The target was a bacterial TnsA endonuclease N-terminal domain-containing protein.

Target sequence: MVINFFAEQCQSQTNQIKFGICDDPSPSKHPAYIDKENSHKWIAIVENNQGIAVVFTAIDNCIEILRPDGKMSSRCDCMLTYDSKIIFVELKERNYKNSEWIEDGDRQLRKTIEVFKHNYDLTDYKSKKAYIANRKKPHFQYSHKERMQKFRNDTGVRLSIENIIRIP

Starting minibinder sequence: MARRRRSLRVRVFDPTPKRERRVFRALRRQARQIAPGARVRESRRYGERADGRPYVVLRVTFYA

Predicted complex (target, then binder):
């Protein structure tokens, strides 16, 4: 499966010290985007205290990822790249009492990483991280230690379940 | 203050001319954002994995 994760029409850039990642409510067909001014819209918060040049790439609703049967593959919302580092991001706005949104996000991130690895050598990145960022449940990381370890063992990517993304 | 040689690289599996052009375009754009106005040089190195799968390493080099 040949996928262009570097599609220019899906990318934007920022060096802002702090910015947000937004996604329009369902049933929207629009890709995720970055925002610098309206913090009330931010699902994930990116803290970029050194002002590093960060490339944002929308994935869902922008980059086509098709299964061999021609149907759309599951995928995460976006990724961030900077200084030979990569962060995959899944955005959630769920207030479920169970862990369904975590399992969904884990699956979406794993599928995206799998497709990325099929096209590019992920080991070329010095740091490889993934976030499940839920606006409704910030800082939820402690209770999922075993999941995060398995995710790293299976993918080589370090998972965080937190809506604050810290760069570097 | 001495400028330093920087490089950005991506290894692409199953390369085609179209895939290479798309990645180079993205790498050039990223390089220019790091160092506006910098002269950018492109290079490529083809290879195969142990299982015979072809790849290319695409590299963009500049001073920043």
């Amino acid at each position: 499966m040949v996928i262009n994760f570097f599609a220019e029409q899906c990318q934007s850039q920022t060096n802002q010290i702090k910015f947000g990642i937004c996604d329009d409510p369902s049933p929207s067909k629009h890709p995720a985007y970055i925002d610098k001014e309206n913090s009330h819209k931010w699902i994930a918060i990116v803290e970029n205290n050194q002002g590093i040049a960060v490339v944002f790439t929308a994935i869902d609703n922008c980059i086509e990822i098709l299964r061999p049967d021609g149907k759309m593959s599951s995928r995460c919302d976006c990724m961030l790249t900077y200084d030979s580092k990569i962060i995959f991001v899944e955005l959630k706005e769920r207030n479920y009492k169970n862990s369904e949104w975590i399992e969904d996000g884990d699956r979406q991130l794993r599928k995206t990483i799998e497709v990325f690895k099929h096209n590019y050598d992920l080991t070329d990145y010095k740091s490889k991280k993934a976030y499940i960022a839920n606006r409704k449940k910030p800082h939820f990381q402690y209770s999922h230690k075993e999941r995060m370890q398995k995710f790293r063992n299976d993918t080589g990517v370090r998972l965080s379940i937190e809506n604050i993304i810290r760069i570097p | 203050m001495a400028r330093r040689r920087r490089s950005l690289r991506v290894r692409v599996f199953d390369p085609t001319p179209k895939r290479e052009r798309r990645v180079f375009r993205a790498l050039r754009r990223q390089a220019r954002q790091i160092a506006p106005g910098a002269r950018v040089r492109e290079s490529r190195r083809y290879g195969e994995r142990a299982d015979g799968r072809p790849y290319v390493v695409l590299r963009v080099t500049f001073y920043a």

Every structure and outcome that follows was predicted by computer, and none was measured in an assay.

## Round 1: Val10→Ala

The swap Val10→Ala, on the binder's first strand, was inferior to the starting design by the score. Neither version could be placed on the target with confidence, so no contact explained the loss from trimming this hydrophobic side chain. The starting design remained the baseline.

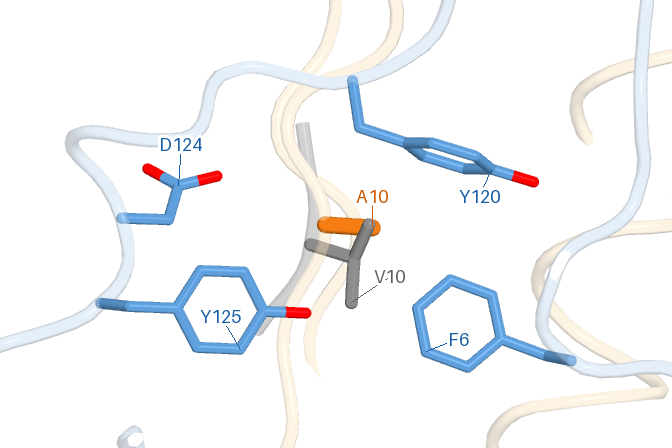
Val10→Ala with target Phe6, Tyr120, Asp124 and Tyr125, showing the old side chain in gray, the new one in orange and the target's residues in blue. Here and below, any dashes link polar atoms that lie close in one sampled model; the text follows the consensus of the predictions, so the two can differ.

## Round 2: Ala26→His

Ala26→His, in the binder's helix, proved superior by the score. The alanine version had no dependable placement, whereas this one settled with His26 against the target's Phe6. The larger side chain probably reached an aromatic surface that a methyl group could not cover. His26 was carried into the new baseline.

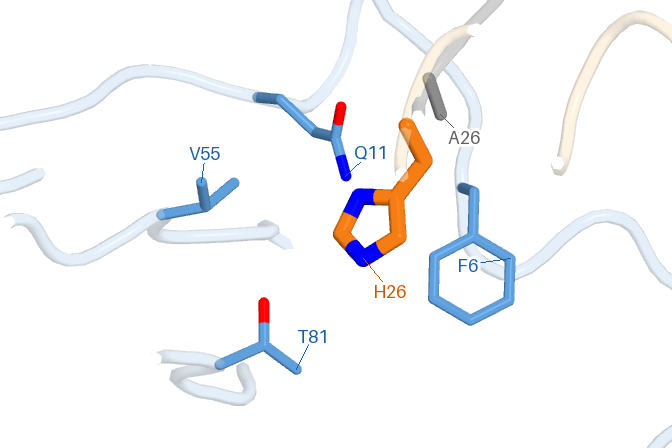
Ala26→His with target Phe6, Gln11, Val55 and Thr81.

## Round 3: Gln30→Arg

One turn along the helix, Gln30→Arg was inferior by a wide margin. Gln30 had only grazed the target's Val55, Thr81, Tyr82 and Asp83, yet with arginine the binder no longer docked reliably. An acidic neighbour might have seemed to invite a positive charge, but the site may have had too little room for so long a side chain. Gln30 stayed.

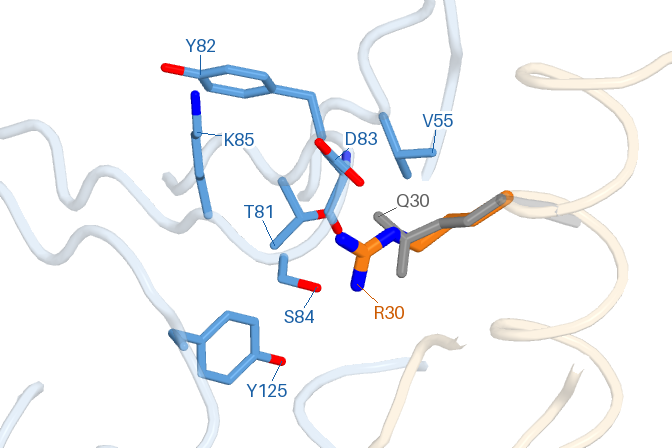
Gln30→Arg laid onto the earlier design's pose, with target Val55, Thr81, Tyr82, Asp83 and Tyr125.

## Round 4: Arg29→Ala

Arg29→Ala, also in the helix, left the score essentially unchanged. The arginine had hydrogen-bonded to the target's Gln11 and Gln13 and rested against Gln13, while alanine made no lasting contact. Surface hydrogen bonds often add little because water can satisfy the same groups, and that may have applied here. The baseline kept Arg29.

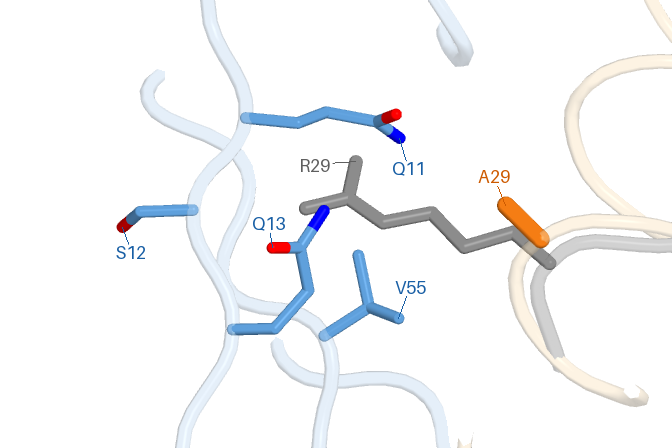
Arg29→Ala with target Gln11, Ser12, Gln13 and Val55.

## Round 5: Arg11→Asn

On the first strand, Arg11→Asn was far inferior to the baseline. The binder's Arg11 had held the target's Asp121 through a hydrogen bond between their backbones, close packing and a salt bridge, and it had a backbone hydrogen bond to the target's Asp124. With asparagine, no trustworthy binding arrangement emerged. A short, neutral side chain presumably could not replace a long, positive one beside these aspartates, and the swap was dropped.

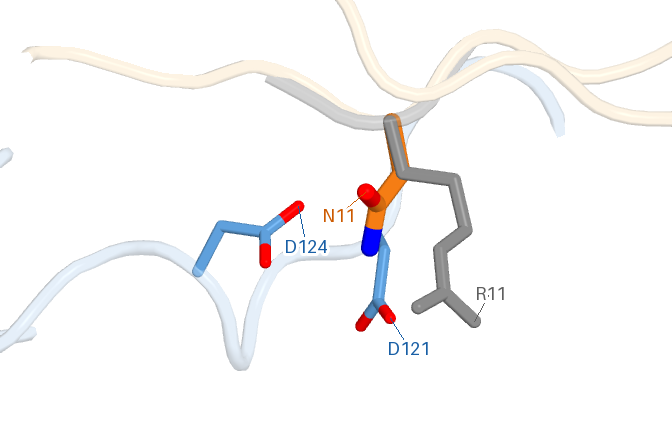
Arg11→Asn laid onto the earlier design's pose, with target Asp121 and Asp124.

## Round 6: Gln33→Val

Gln33→Val, farther along the helix, scored about level with the baseline. Valine kept the glutamine's packing against the target's Gln13 and Ala53 but could not keep its hydrogen bond to Gln13. Elsewhere, the binder's His26 gained a hydrogen bond to target Gln11, and Arg29 stopped packing on target Gln13. A polar group at position 33 seemed optional, and the baseline stood.

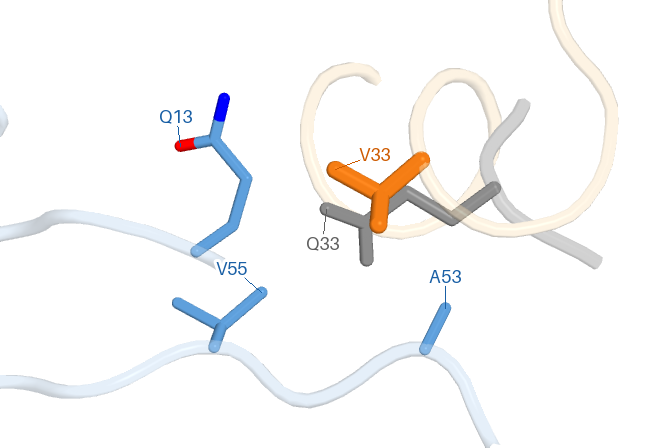
Gln33→Val with target Gln13, Ala53 and Val55.

## Round 7: Arg11→Phe

By the score, Arg11→Phe was markedly inferior. The binder again lacked a reliable placement, where arginine had tied the strand to the target's Asp121 and Asp124. Phenylalanine offered plenty of packing surface but no charge, which suggested that bulk alone did not suit this acidic patch. Arg11 was retained.

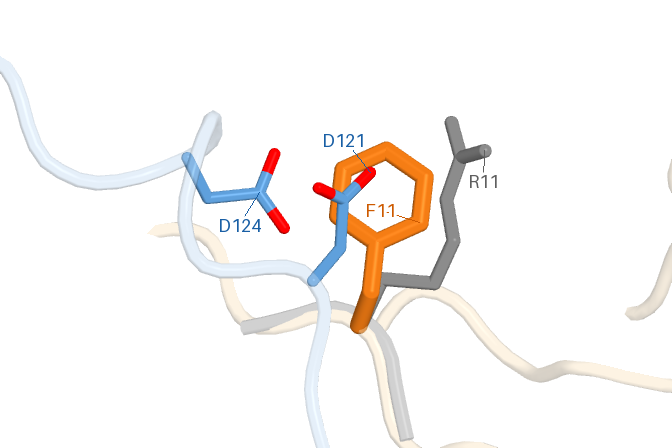
Arg11→Phe laid onto the earlier design's pose, with target Asp121 and Asp124.

## Round 8: Gln33→Arg

Gln33→Arg came out inferior by the score. Arginine preserved the hydrogen bond and packing with the target's Gln13, but lay against Thr14 instead of Ala53. The binder's Arg29 also shifted its packing from target Gln13 to Glu8. Since valine had been tolerated, the extra length or the positive charge so near Arg29 may have been the difficulty. The swap was not kept.

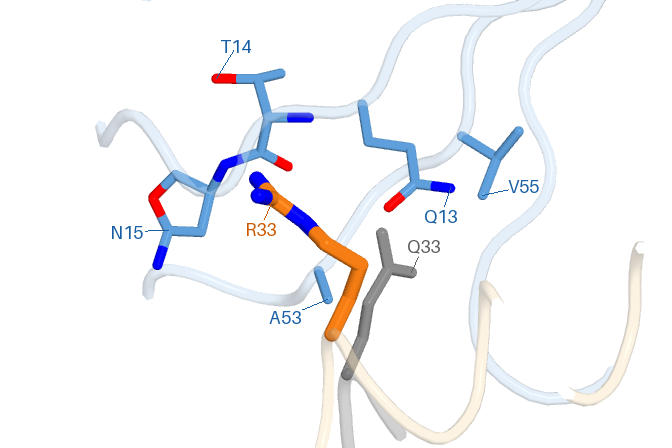
Gln33→Arg with target Gln13, Thr14, Asn15, Ala53 and Val55.

## Round 9: Arg11→His

The score rated Arg11→His far inferior. In place of the arginine's contacts with target Asp121 and Asp124, there was no convincing complex. Histidine is shorter and mostly uncharged at neutral pH. Like asparagine and phenylalanine, it still had a backbone able to hydrogen-bond, so the likeliest missing ingredient was arginine's reach and charge. The baseline was unchanged.

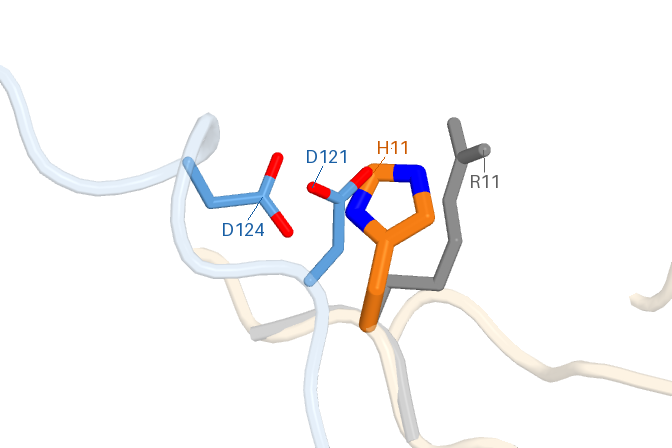
Arg11→His laid onto the earlier design's pose, with target Asp121 and Asp124.

## Round 10: Val10→Ile

Next door on the strand, Val10→Ile was superior to the baseline. Valine had packed against the target's Tyr120, and isoleucine, one carbon larger, reached both Tyr120 and Phe6. Better filling of the space between these aromatic residues was a plausible cause, consistent with the earlier loss on shrinking to alanine. Ile10 joined His26 in the baseline.

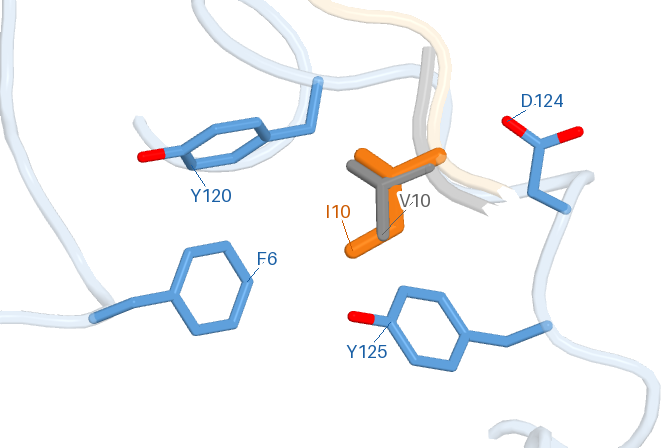
Val10→Ile with target Phe6, Tyr120, Asp124 and Tyr125.

## Round 11: Arg22→Asp

Arg22→Asp reversed a charge in the helix and gave a design superior by the score. Arginine had simply leaned on the target's Asn4, whereas aspartate hydrogen-bonded to it and packed against Phe6. The binder's Arg19 also gained a hydrogen bond to the backbone of target Ile3, along with packing on Asn4 and Asn119. The short hydrogen-bond acceptor may have let this part of the helix sit more snugly. Asp22 was carried forward.

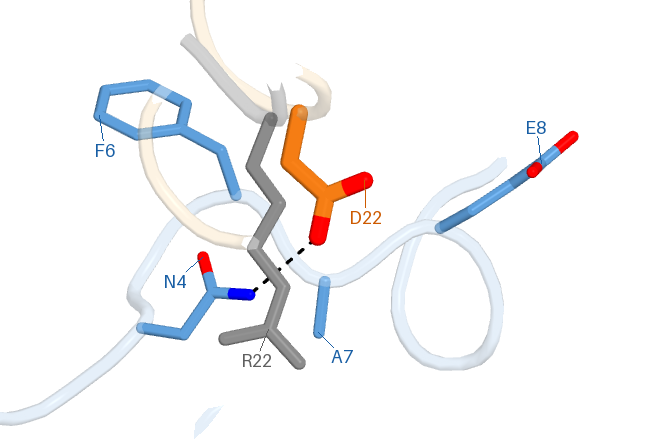
Arg22→Asp with target Asn4, Phe6, Ala7 and Glu8.

## Round 12: Val12→Gln

Val12→Gln, on the first strand, made no real difference to the score. Both side chains packed against the target's Tyr120, so this contact apparently did not demand a purely hydrophobic residue. The binder's Ile10 lost its packing on Tyr120, and Arg19 its packing on target Asn119, without an evident net cost. Val12 stayed.

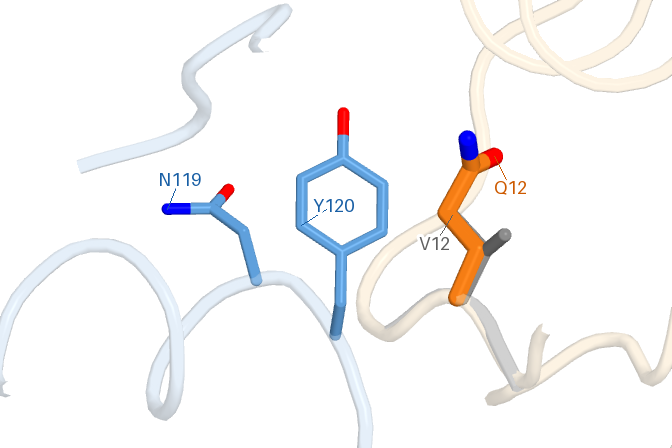
Val12→Gln with target Asn119 and Tyr120.

## Round 13: Arg29→Leu

With Arg29→Leu, the design was neither superior nor inferior to any clear degree. Leucine gave up the hydrogen bond to the target's Gln11, kept the packing on Gln13 and added packing on Val55. Charged, small and hydrophobic residues had now performed alike at this helix position, which suggested that little depended on it. Arg29 remained.

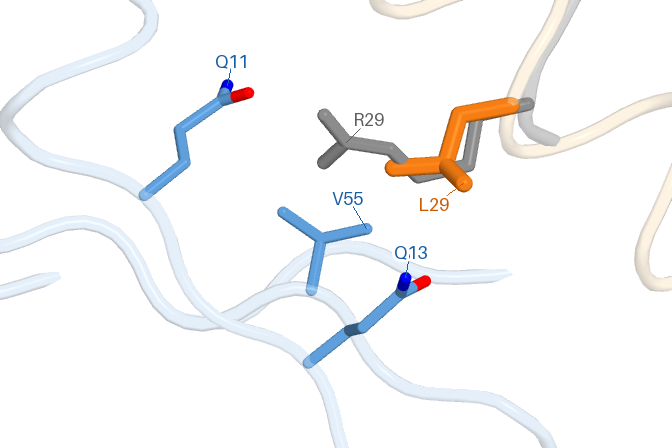
Arg29→Leu with target Gln11, Gln13 and Val55.

## Round 14: Asp22→Glu

Asp22→Glu added a single methylene and was inferior by the score. Glutamate still hydrogen-bonded to the target's Asn4, but packed against Asn4 instead of Phe6, and the binder's Arg19 lost its packing on target Asn4 and Asn119. Negative charge alone was therefore not enough. With both arginine and glutamate trailing aspartate, a short side chain seemed to matter, and Asp22 was kept.

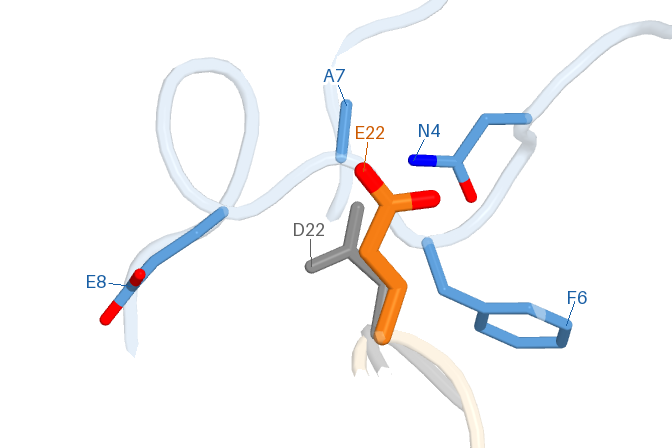
Asp22→Glu with target Asn4, Phe6, Ala7 and Glu8.

## Round 15: Arg53→Ser

On the binder's third strand, Arg53→Ser roughly tied with the baseline. Arginine had packed on the target's His118 and hydrogen-bonded to both its backbone and its side chain, while serine held no persistent contact. The binder's Phe13 began packing on His118, which may have compensated, or the arginine may have contributed little to begin with. The swap was not adopted.

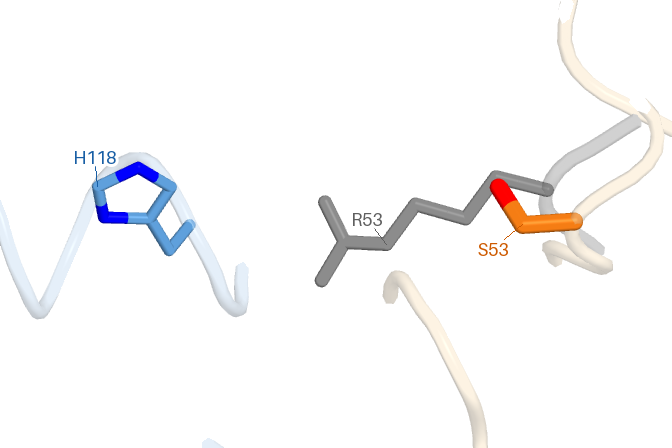
Arg53→Ser with target His118.

## Round 16: His26→Leu

The score hardly moved with His26→Leu. Both residues packed against the target's Phe6 and Val55. Elsewhere, the binder's Arg29 gained a hydrogen bond to target Gln13, while Arg53 lost a hydrogen bond and its packing with target His118. Leucine's match with histidine suggested that the earlier gain over alanine came from filling space more than from the ring's particular chemistry. His26 stayed in the baseline.

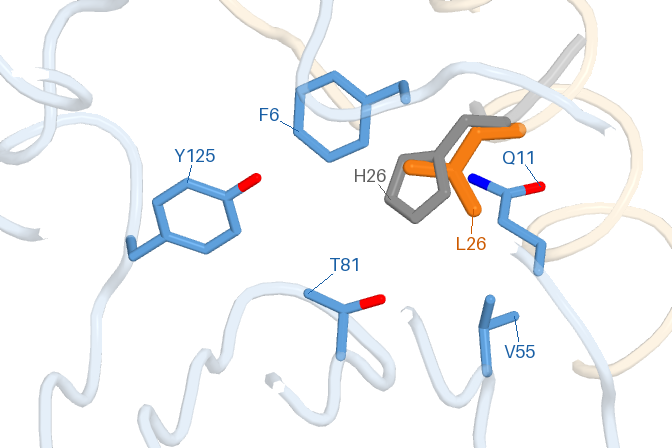
His26→Leu with target Phe6, Gln11, Val55, Thr81 and Tyr125.

## Round 17: Gln33→Gly

Gln33→Gly removed a side chain altogether and was superior by the score. Glutamine had hydrogen-bonded to the target's Gln13 and packed on Ala53, whereas glycine only brushed them. Meanwhile, the binder's Gln30 gained a hydrogen bond to the backbone of target Thr81. Glycine usually destabilizes a helix, but here the freed space may have allowed a closer approach. That reading fitted the neutral result for valine and the loss with the longer arginine. Gly33 entered the baseline.

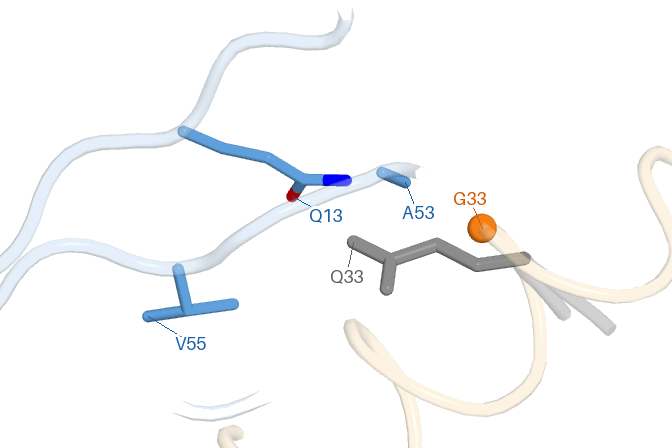
Gln33→Gly with target Gln13, Ala53 and Val55.

## Round 18: Arg19→Val

Early in the helix, Arg19→Val scored much the same as the baseline. Valine kept the packing on the target's Val2 and Asn4 but lost arginine's packing and hydrogen bonds with Asn119. The binder's Ile10 also stopped packing on target Tyr120. The links to Asn119 thus appeared dispensable, making them an unlikely main source of Asp22's earlier advantage. Arg19 was retained.

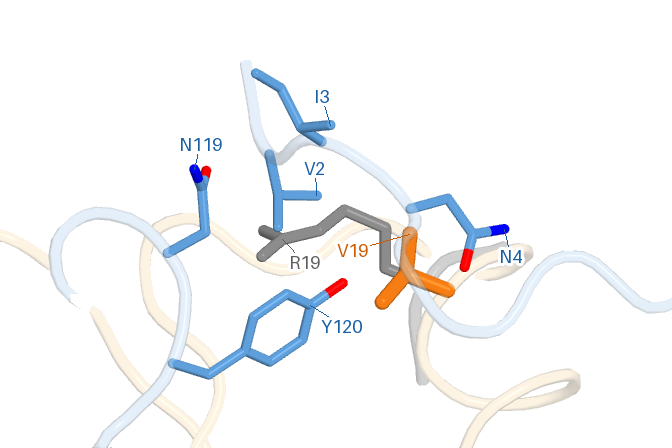
Arg19→Val with target Val2, Ile3, Asn4, Asn119 and Tyr120.

## What the target favored

The best design came from round 17 and carried Val10→Ile/Arg22→Asp/Ala26→His/Gln33→Gly. It was far superior to the start by the score, with a confidently predicted interface.

Final sequence: MARRRRSLRIRVFDPTPKRERDVFRHLRRQARGIAPGARVRESRRYGERADGRPYVVLRVTFYA

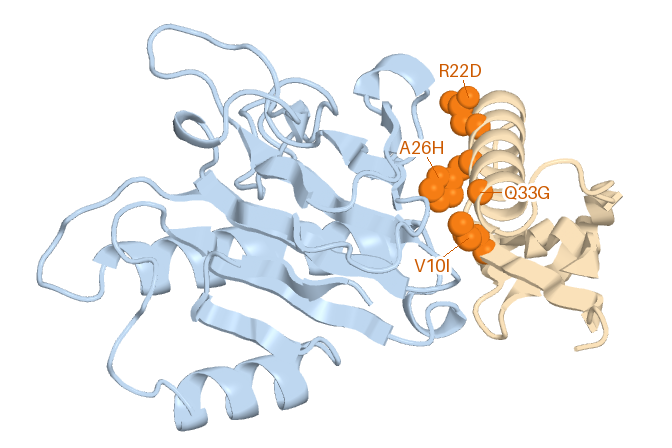
The whole final complex, with the target in pale blue, the binder in pale orange and the side chains that differ from the start as orange spheres.

In the final model, the binder's first strand ran along a target loop, with Arg11 and Phe13 making backbone hydrogen bonds to target Asp121 and Asn119. The binder's Ile10, Val12 and Phe13 packed on target Tyr120, while Asp22, Val23 and His26 from the helix joined Ile10 around target Phe6. The binder's Gln30 hydrogen-bonded to target Thr81. Salt bridges, never tested by a swap, linked binder Arg6, Arg9 and Arg25 to target Asp83, Asp124 and Glu8, respectively.

The predictions favored arginine at binder position 11, beside the target's aspartates, although its earlier salt bridge to Asp121 was not among the final model's contacts. Around target Phe6, they favored a hydrophobic isoleucine at position 10, a short aspartate at 22, and a space-filling histidine or leucine at 26. Farther along the helix, they favored glutamine at 30 and glycine at 33. Positions 12, 19, 29 and 53 tolerated the alternatives tried, even where hydrogen bonds disappeared.

The predictions argued against shrinking position 10 or 26 to alanine, lengthening position 22, or placing arginine at 33. Above all, they disfavored putting arginine at 30 or replacing Arg11 with asparagine, phenylalanine or histidine, each of which left the binder without a dependable place on the target.